Changing a minibinder against a DUF1844 domain-containing protein

The binder covers a largely helical surface of its target, a DUF1844 domain-containing protein from Balneolales. This surface mixes hydrophobic, polar and charged side chains, and includes some loop residues. The binder is a 67-residue minibinder that meets it mainly through its second helix. Nothing here has been measured: every structure and every outcome is a computed prediction.

Target sequence: MSDQPAGNGEKLNTDQQQQLLFVMLIQQHEQIAMMGMGKLQNPASGKSERDLKSAKYAIDTLIMIEKFTEGNLPNELHSYLKQTLTNLRLNYADEKKRGDSEKPDSVKDKKDDSSDKSGKEES

Starting binder sequence: QSEKEQLIEQLENQLKIYIKALKEAEKKLKEIEGDEEKEEERRRIRFEIPYLRHQIINLKARLRILQ

Predicted starting complex, target first:
């Protein structure tokens, strides 16, 4: 039985360093997506501003990373990326659905024409 | 105590903090489950729990990489 060869107990080996960088890259895009969905406060501004286009871009970047790394990730990193994307996709769909039903600027689009039905009779 | 060991210790401490926060959030959600006056708080906690779970998964992944 030998000591674990996983990078000599005092220093990270190159593979460990690269895997940690990968996890940090994924987390960085998750944070961008969560801020864009208004679920994480921007620490620089102190505000939660919804920007679903930025959130979608971050999620699409992670999807691209999953595609380009297909077949090359250790199982641990693949599982982490998949869980991250699953969670982000669910949150994005929920926020998109809320945004579609609560548009703050929808007065111009829809309700200008809808006064025709005012002739309805109600007892 | 090496730099790697210090990093492992820091990640383990963060993991304990997030696990405690998740347990507190789950407990609170159960306590207010039937209280219709606390709908907004229930909604906030339901958003928070998946975030906390993901942070725990992240910390565990980092710890596995270091081992």
């Amino acid at each position: 039985m030998s000591d674990q060869p996983a990078g000599n107990g005092e220093k990270l080996n190159t593979d460990q360093q690269q895997q940690l960088l990968f996890v940090m890259l994924i987390q960085q895009h998750e944070q961008i997506a969560m801020m864009g969905m208004g679920k994480l406060q921007n620490p620089a501004s102190g505000k939660s501003e919804r920007d679903l286009k930025s959130a979608k871009y971050a999620i699409d970047t992670l999807i691209m990373i999953e595609k380009f790394t297909e077949g090359n990730l250790p199982n641990e990193l693949h599982s982490y990326l998949k869980q991250t994307l699953t969670n982000l996709r669910l949150n994005y769909a929920d926020e998109k659905k809320r945004g579609d039903s609560e548009k703050p600027d929808s007065v111009k689009d829809k309700k200008d024409d809808s006064s025709d039905k005012s002739g309805k009779e109600e007892s | 105590q090496s730099e790697k060991e210090q990093l492992i210790e820091q990640l383990e401490n963060q993991l304990k903090i997030y696990i405690k926060a998740l347990k507190e959030a789950e407990k609170k959600l159960k306590e207010i489950e039937g209280d219709e006056e606390k709908e907004e708080e229930r909604r906030r906690i339901r958003f928070e729990i998946p975030y906390l779970r993901h942070q725990i998964i992240n910390l565990k992944a980092r710890l596995r990489i270091l081992q």

At the start, binder Phe47 and Tyr51 rest on target loop residues Lys39 and Leu40. Farther along helix 2, binder His54, Gln55 and Asn58 form hydrogen bonds across target Gln27, Glu30, Tyr80 and Thr84, while binder Ile65 and Leu66 meet target leucines. Each trial alters the running best, initially this design, and every change is to the binder.

Trial 1 makes K4D and Q55E, and ranks worse than the starting design. Binder Lys4 lay against target Leu12, and binder Gln55 hydrogen-bonded to target Gln27. The variant cannot be placed reliably, so its contacts are unknown. The new acids may be repelled by target Glu10 and Glu30, but neither change is tested alone.

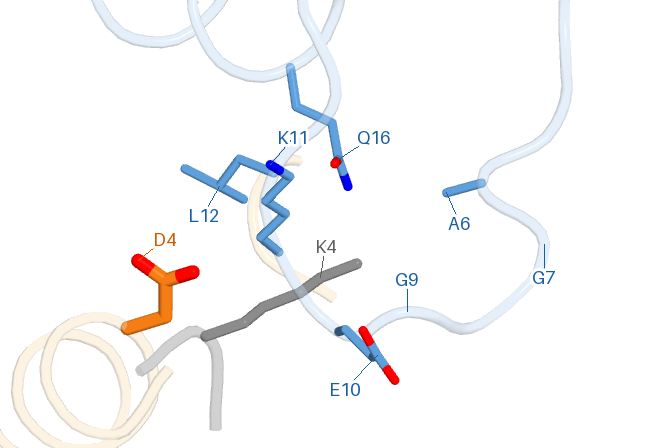
K4D near target Glu10, Lys11 and Leu12, with the old side chain in gray, the new one in orange and target residues in blue. Only one of the repeated predictions is pictured each time, with dashes for its possible hydrogen bonds; the text counts only contacts that most of the models share.

Trial 2 pairs F47A with Q55R and ranks about the same, so neither is kept. In the binder, alanine retains only a trace of the phenylalanine's contact with target Lys39, and arginine grazes target Gln27 where glutamine made a hydrogen bond. Either those contacts matter little here or the changes offset each other.

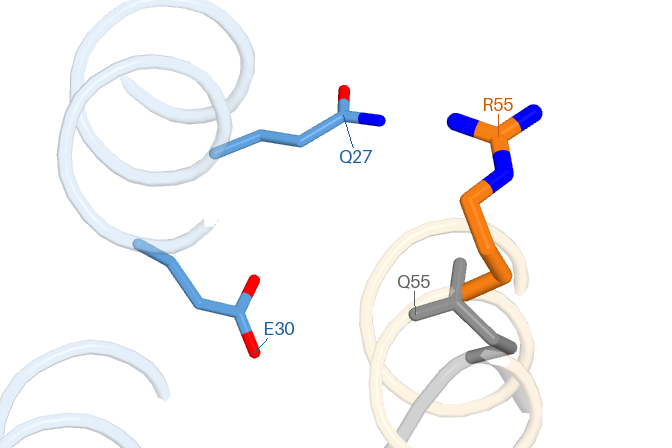
Q55R with target Gln27 and Glu30.

Trial 3, H54S, is computed to be favorable. In the middle of binder helix 2, histidine pressed against target Glu30 and Thr84 and hydrogen-bonded to both. Serine keeps the bond to Glu30 with much less bulk, which suggests that a small hydroxyl suits this polar spot better than a ring. H54S is carried forward.

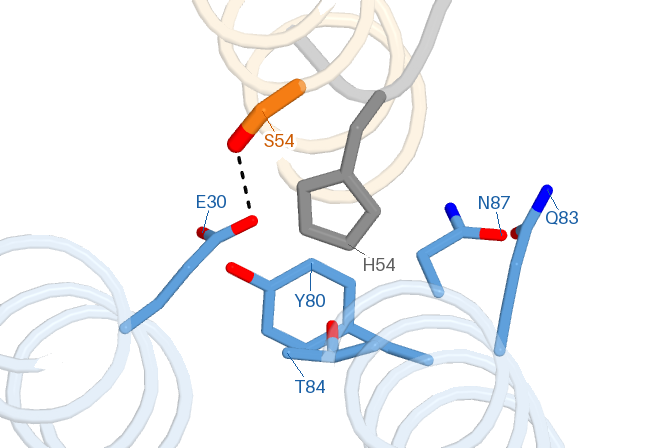
H54S among target Glu30, Tyr80 and Thr84.

Trial 4 introduces K4Y and L66F, and scores far below the running best. Binder Lys4, in helix 1, lay along target Glu10, Lys11 and Leu12, and binder Leu66 also touched that leucine. No dependable pose emerges for the variant. Aromatic rings may be too bulky beside this target loop, though either change could be responsible.

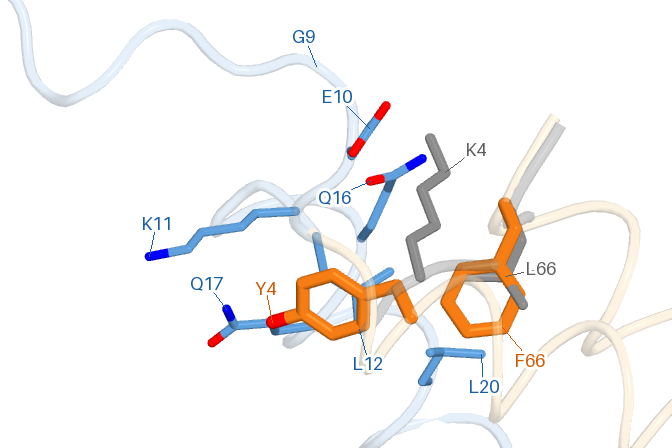
K4Y and L66F laid onto the earlier pose, near target Glu10, Leu12 and Leu20.

In trial 5, P50E and I65M give a much poorer predicted binder. Binder Pro50 touched target Lys39, while binder Ile65 nestled against target Gln16, Gln19 and Leu20, its backbone hydrogen-bonded to Gln16. The variant's placement is too uncertain to interpret. Flexible methionine may fit less snugly than branched isoleucine, but replacing proline could also reshape the helix.

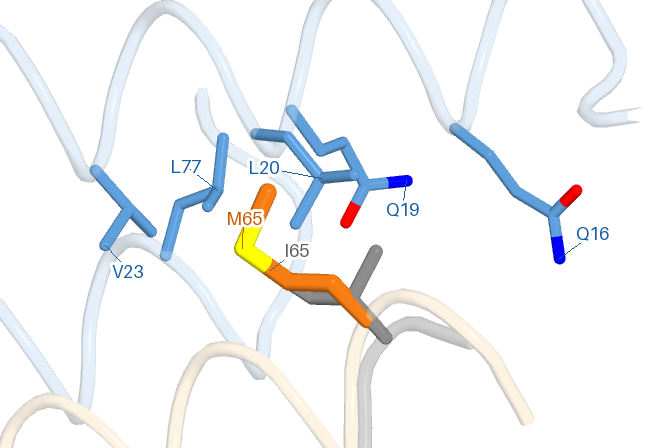
I65M laid onto the earlier pose, with target Gln16, Gln19 and Leu20.

Trial 6 tries S2A and E5M, which leave the ranking about level. Near the binder's N terminus, Ala2 gives up serine's hydrogen bond to the backbone of target Glu10, while Met5 removes a negative charge near that same glutamate and just brushes target Gly9. A lost bond and a relieved repulsion may cancel. The running best stays as it is.

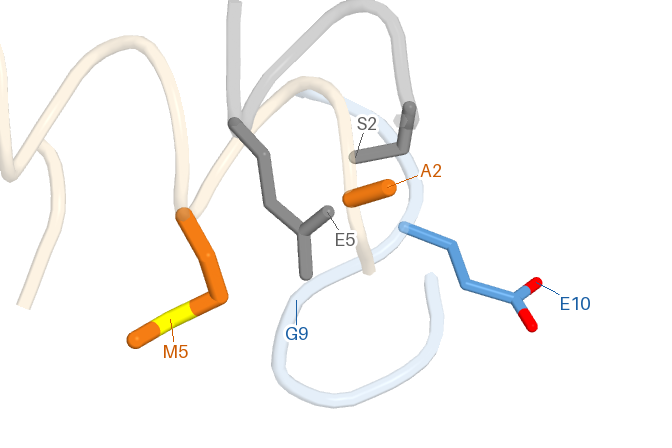
S2A and E5M beside target Gly9 and Glu10.

Trial 7 combines R44D with A61L and is predicted to boost binding. Binder Ala61 touched only target Tyr80, whereas leucine also reaches target Val23, Glu76 and Leu77, plausibly filling a mostly hydrophobic hollow. Binder Arg44 had no lasting contact, and the aspartate sits just within reach of target Arg98.

The pose shifts as well. Binder Arg43 gains a salt bridge with target Asp94 and binder Phe47 meets target Asn91, while binder Ile57 leaves target Gln83. Better filling and better charge matching are both possible causes, and both changes are kept.

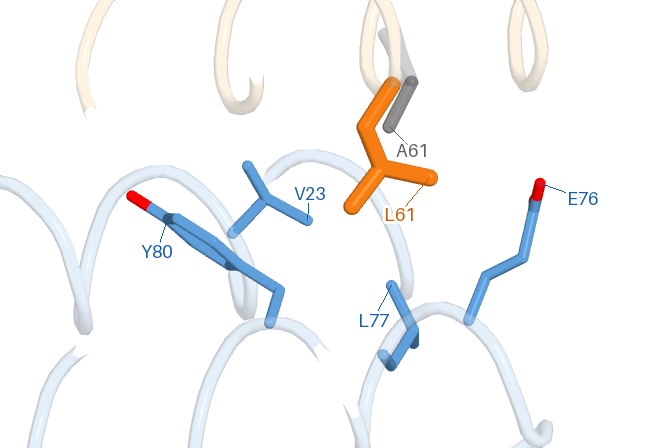
A61L with target Val23, Glu76, Leu77 and Tyr80, the old binder laid onto the new pose.

Trial 8, with N58G and R62M, scores above the running best. Glycine at binder position 58 surrenders asparagine's hydrogen bonds to target Tyr80 and the backbone of target Val23. Binder Met62 keeps arginine's contacts with target Leu20 and Val23 and adds target Met24, placing an uncharged chain on a greasy patch.

Elsewhere, binder Asp44 forms a salt bridge with target Arg98 and the backbone of binder Ser54 bonds to target Tyr80, although binder Gln55 loses its bond to target Gln27. The hydrophobic match may help, as may the room left by glycine. Both changes join the running best.

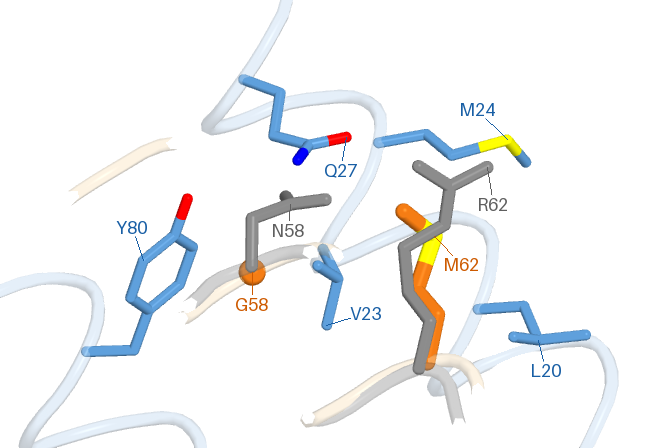
R62M and N58G with target Leu20, Val23, Met24, Gln27 and Tyr80.

Trial 9 makes F47D and M62L, and is computed to be strongly unfavorable. Binder Phe47 lay against target Lys39, Leu90, Asn91 and Asp94. Aspartate forms a salt bridge with that lysine but sits near target Glu95, and binder Arg43 and Asp44 lose their salt bridges. Binder Leu62 touches the same residues as methionine. Disturbed charge pairing is a plausible cause, yet leucine's different shape cannot be excluded.

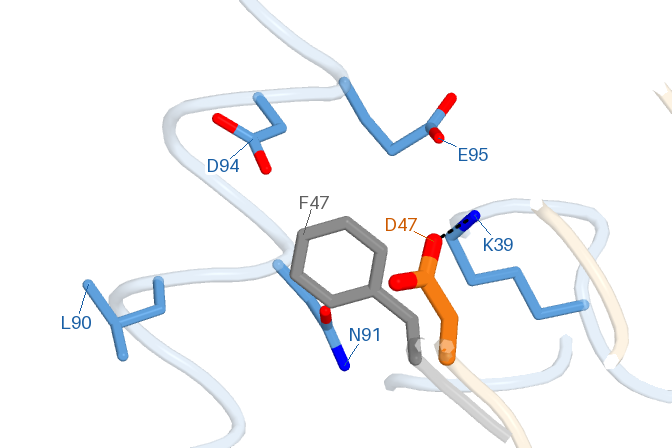
F47D among target Lys39, Asn91, Asp94 and Glu95.

Trial 10, E37K, makes no appreciable difference to the ranking and is not kept. Binder position 37 lies in a loop, and neither glutamate nor lysine holds a contact with the target, which probably explains why reversing the charge matters so little.

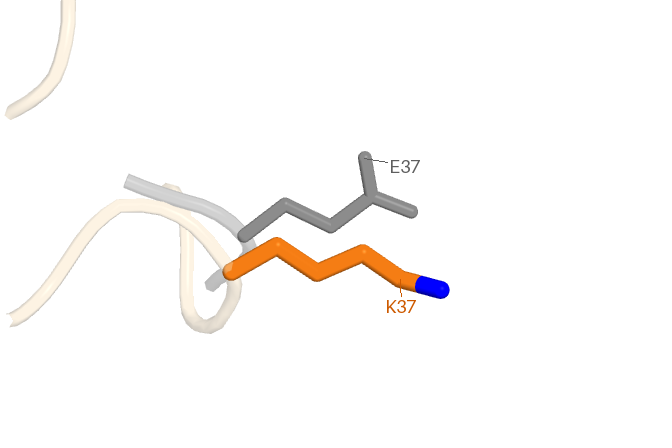
E37K, with no target residue close enough to be drawn.

With Q55E and M62L, trial 11 ranks far worse. In the running best, binder Gln55 hydrogen-bonds to target Glu30 and Gln31 and, through its backbone, to target Gln27. Glutamate loses this network and sets a negative charge beside Glu30, a likely penalty because it cannot donate hydrogen bonds as the amide does. Binder Leu62 again keeps methionine's partners, but it appears in both this setback and trial 9, so it remains suspect.

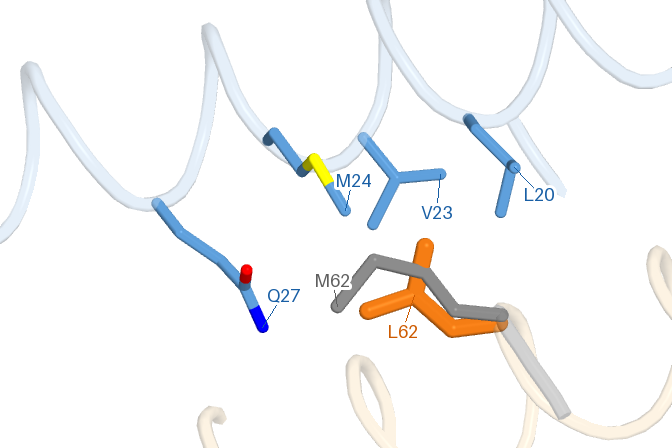
M62L with target Leu20, Val23 and Met24.

Trial 12 brings F47S and G58M, which are predicted to diminish binding. Binder Ser47 retains only the contact with target Lys39, while binder Met58 settles against target Val23, Gln27 and Tyr80. Binder Tyr51 and Gln55 gain hydrogen bonds, but binder Arg43 and Asp44 lose their salt bridges and binder Ser54 its backbone bond to target Tyr80. Methionine may nudge the helix out of place, although the serine could also contribute.

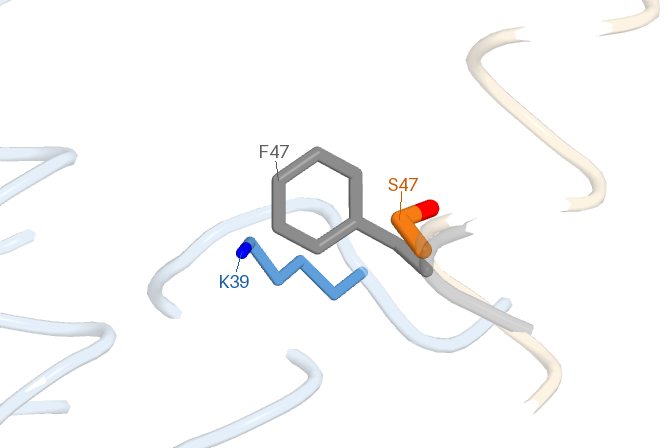
F47S beside target Lys39, the old binder laid onto the new pose.

Trial 13 tests Y51W alone, and it scores far below the running best. Binder Tyr51 fits among target Glu30, Gln31, Met34 and Leu40, of which tryptophan keeps only Glu30 and Met34. Binder Ser54 also loses a hydrogen bond to target Thr84, and binder Gln55 its hold on target Gln27. The larger ring seems to fit poorly and unsettle its neighbors, so even a swap between aromatics can be costly.

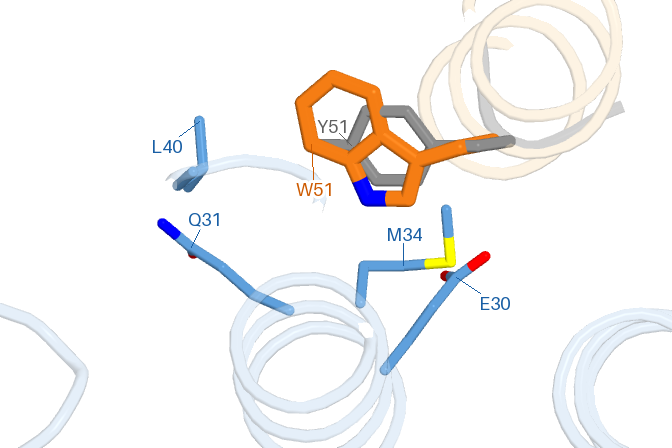
Y51W among target Glu30, Gln31, Met34 and Leu40.

In trial 14, F47A and L59N yield a better predicted binder. Binder Leu59 only skimmed target Gln27, whereas asparagine hydrogen-bonds to it, matching amide with amide. Binder Ala47 touches only target Lys39, and the surrounding charges regroup. Binder Asp44 switches from target Arg98 to Lys39, and binder Arg43 gains a salt bridge with target Glu95, though it also nears that lysine.

Both changes are carried forward. F47A brought no net gain in trial 2, but its partner and background differed there, so the credit cannot go to L59N alone.

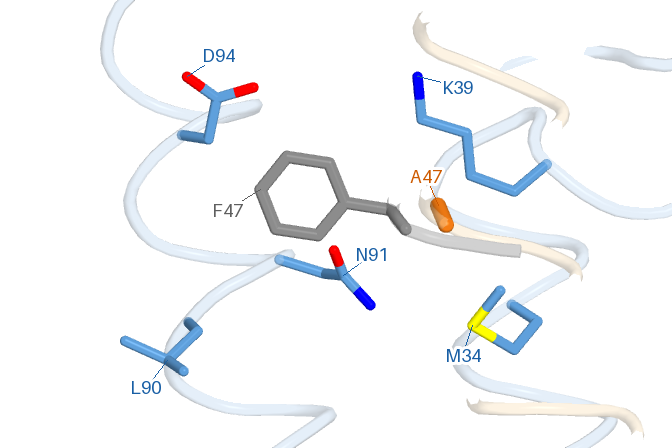
F47A with target Lys39, Leu90, Asn91 and Asp94.

Trial 15, L11Y, is computed to be unfavorable. Leu11, in binder helix 1, had no persistent target contact, and tyrosine only grazes target Leu20 and Met24. Meanwhile, binder Gln55 and Asn59 lose their hydrogen bonds to target Gln27, and Gln55 also its bond to target Gln31. The added bulk may disturb how helix 2 sits.

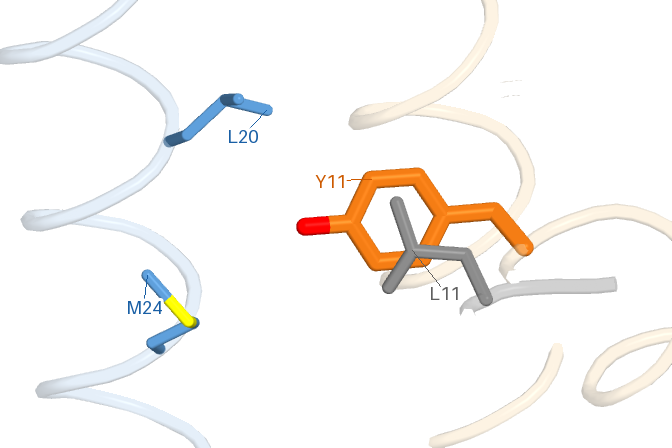
L11Y near target Leu20 and Met24.

Trial 16 joins E37K to E40D and scores about level with the running best, which stands. Binder position 37 again stays clear of the target. At binder position 40, aspartate preserves glutamate's salt bridge with target Arg98, so either acid appears to serve.

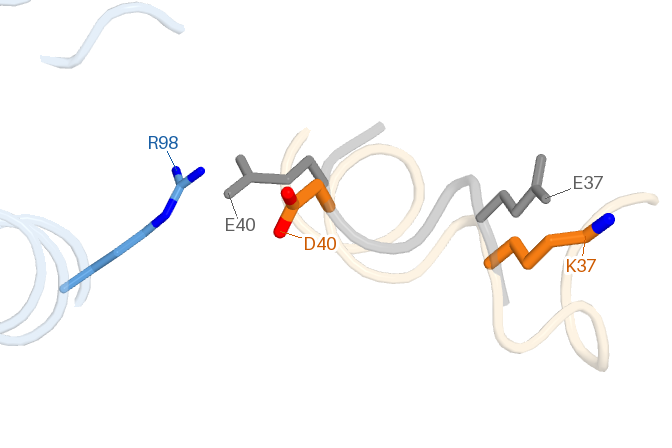
E40D and E37K, with target Arg98.

Trial 17, K16G with E40D, is computed to be roughly neutral, and neither is kept. Binder position 16, in helix 1, has no regular target contact before or after. This time binder Asp40 hardly reaches target Arg98, and binder Arg43 loses its salt bridge with target Glu95. These particular charge pairs therefore seem to contribute little.

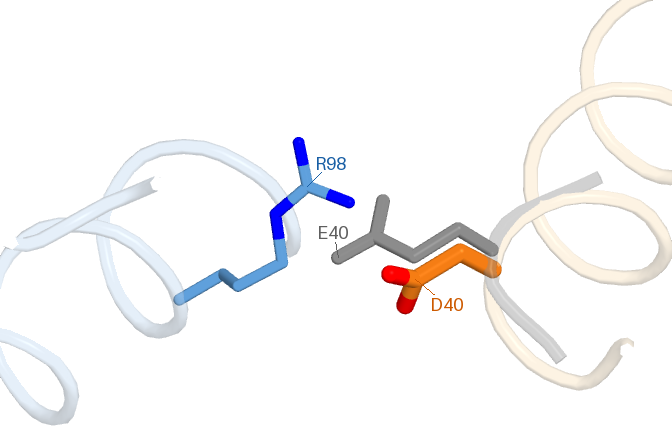
E40D beside target Arg98.

Trial 18 makes K23R and E48R, and ranks about the same, leaving the running best in place. Binder position 23 remains away from the interface. Binder Arg48, unlike the glutamate, reaches target Lys39 and Leu40 and hydrogen-bonds to the lysine's backbone. The contacts do not explain why this brings no gain.

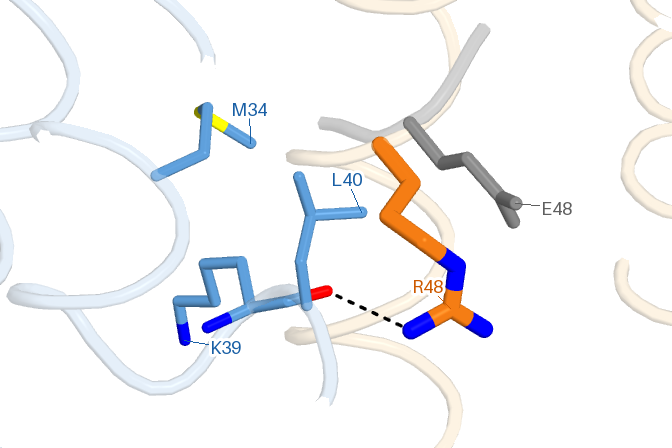
E48R with target Met34, Lys39 and Leu40.

The best design overall comes from trial 14 and carries R44D, F47A, H54S, N58G, L59N, A61L and R62M. It ranks far better than the start, and its interface is predicted with confidence.

Final binder sequence: QSEKEQLIEQLENQLKIYIKALKEAEKKLKEIEGDEEKEEERRDIRAEIPYLRSQIIGNKLMLRILQ

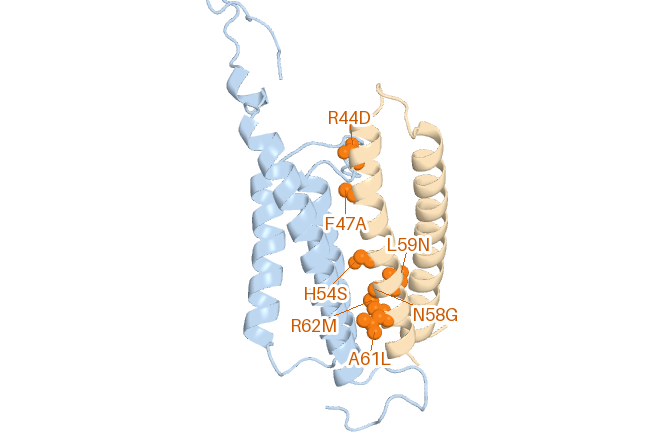
The whole final complex, with the target in pale blue, the binder in pale orange and side chains that differ from the start as orange spheres.

The predictions favor a binder whose second helix matches the target's chemistry stretch by stretch. Toward its C terminus that means hydrophobic side chains: binder Leu61 against target Val23, Leu77 and Tyr80, binder Met62 against target Leu20 and Met24, and binder Ile65 and Leu66 around target Leu12, Gln16 and Leu20. In the middle, they favor binder Tyr51, small residues at 54 and 58, and neutral amides at 55 and 59 to hydrogen-bond with target Gln27, Glu30 and Gln31. Near the helix's start, binder Glu40, Arg43 and Asp44 offer adaptable charge partners for target Lys39, Asp94, Glu95 and Arg98, and alanine suffices at binder position 47. Of the retained changes, only H54S is tested alone, so the others are supported as pairs.

The predictions argue most directly against tryptophan at binder position 51 and tyrosine at 11. With less certainty, because the changes came in pairs, they also disfavor acids at binder positions 4, 47, 50 and 55, aromatics at 4 and 66, serine at 47, methionine at 58 and 65, and leucine at 62. Extra bulk is best avoided wherever it costs the hydrogen bonds at the middle of the helix.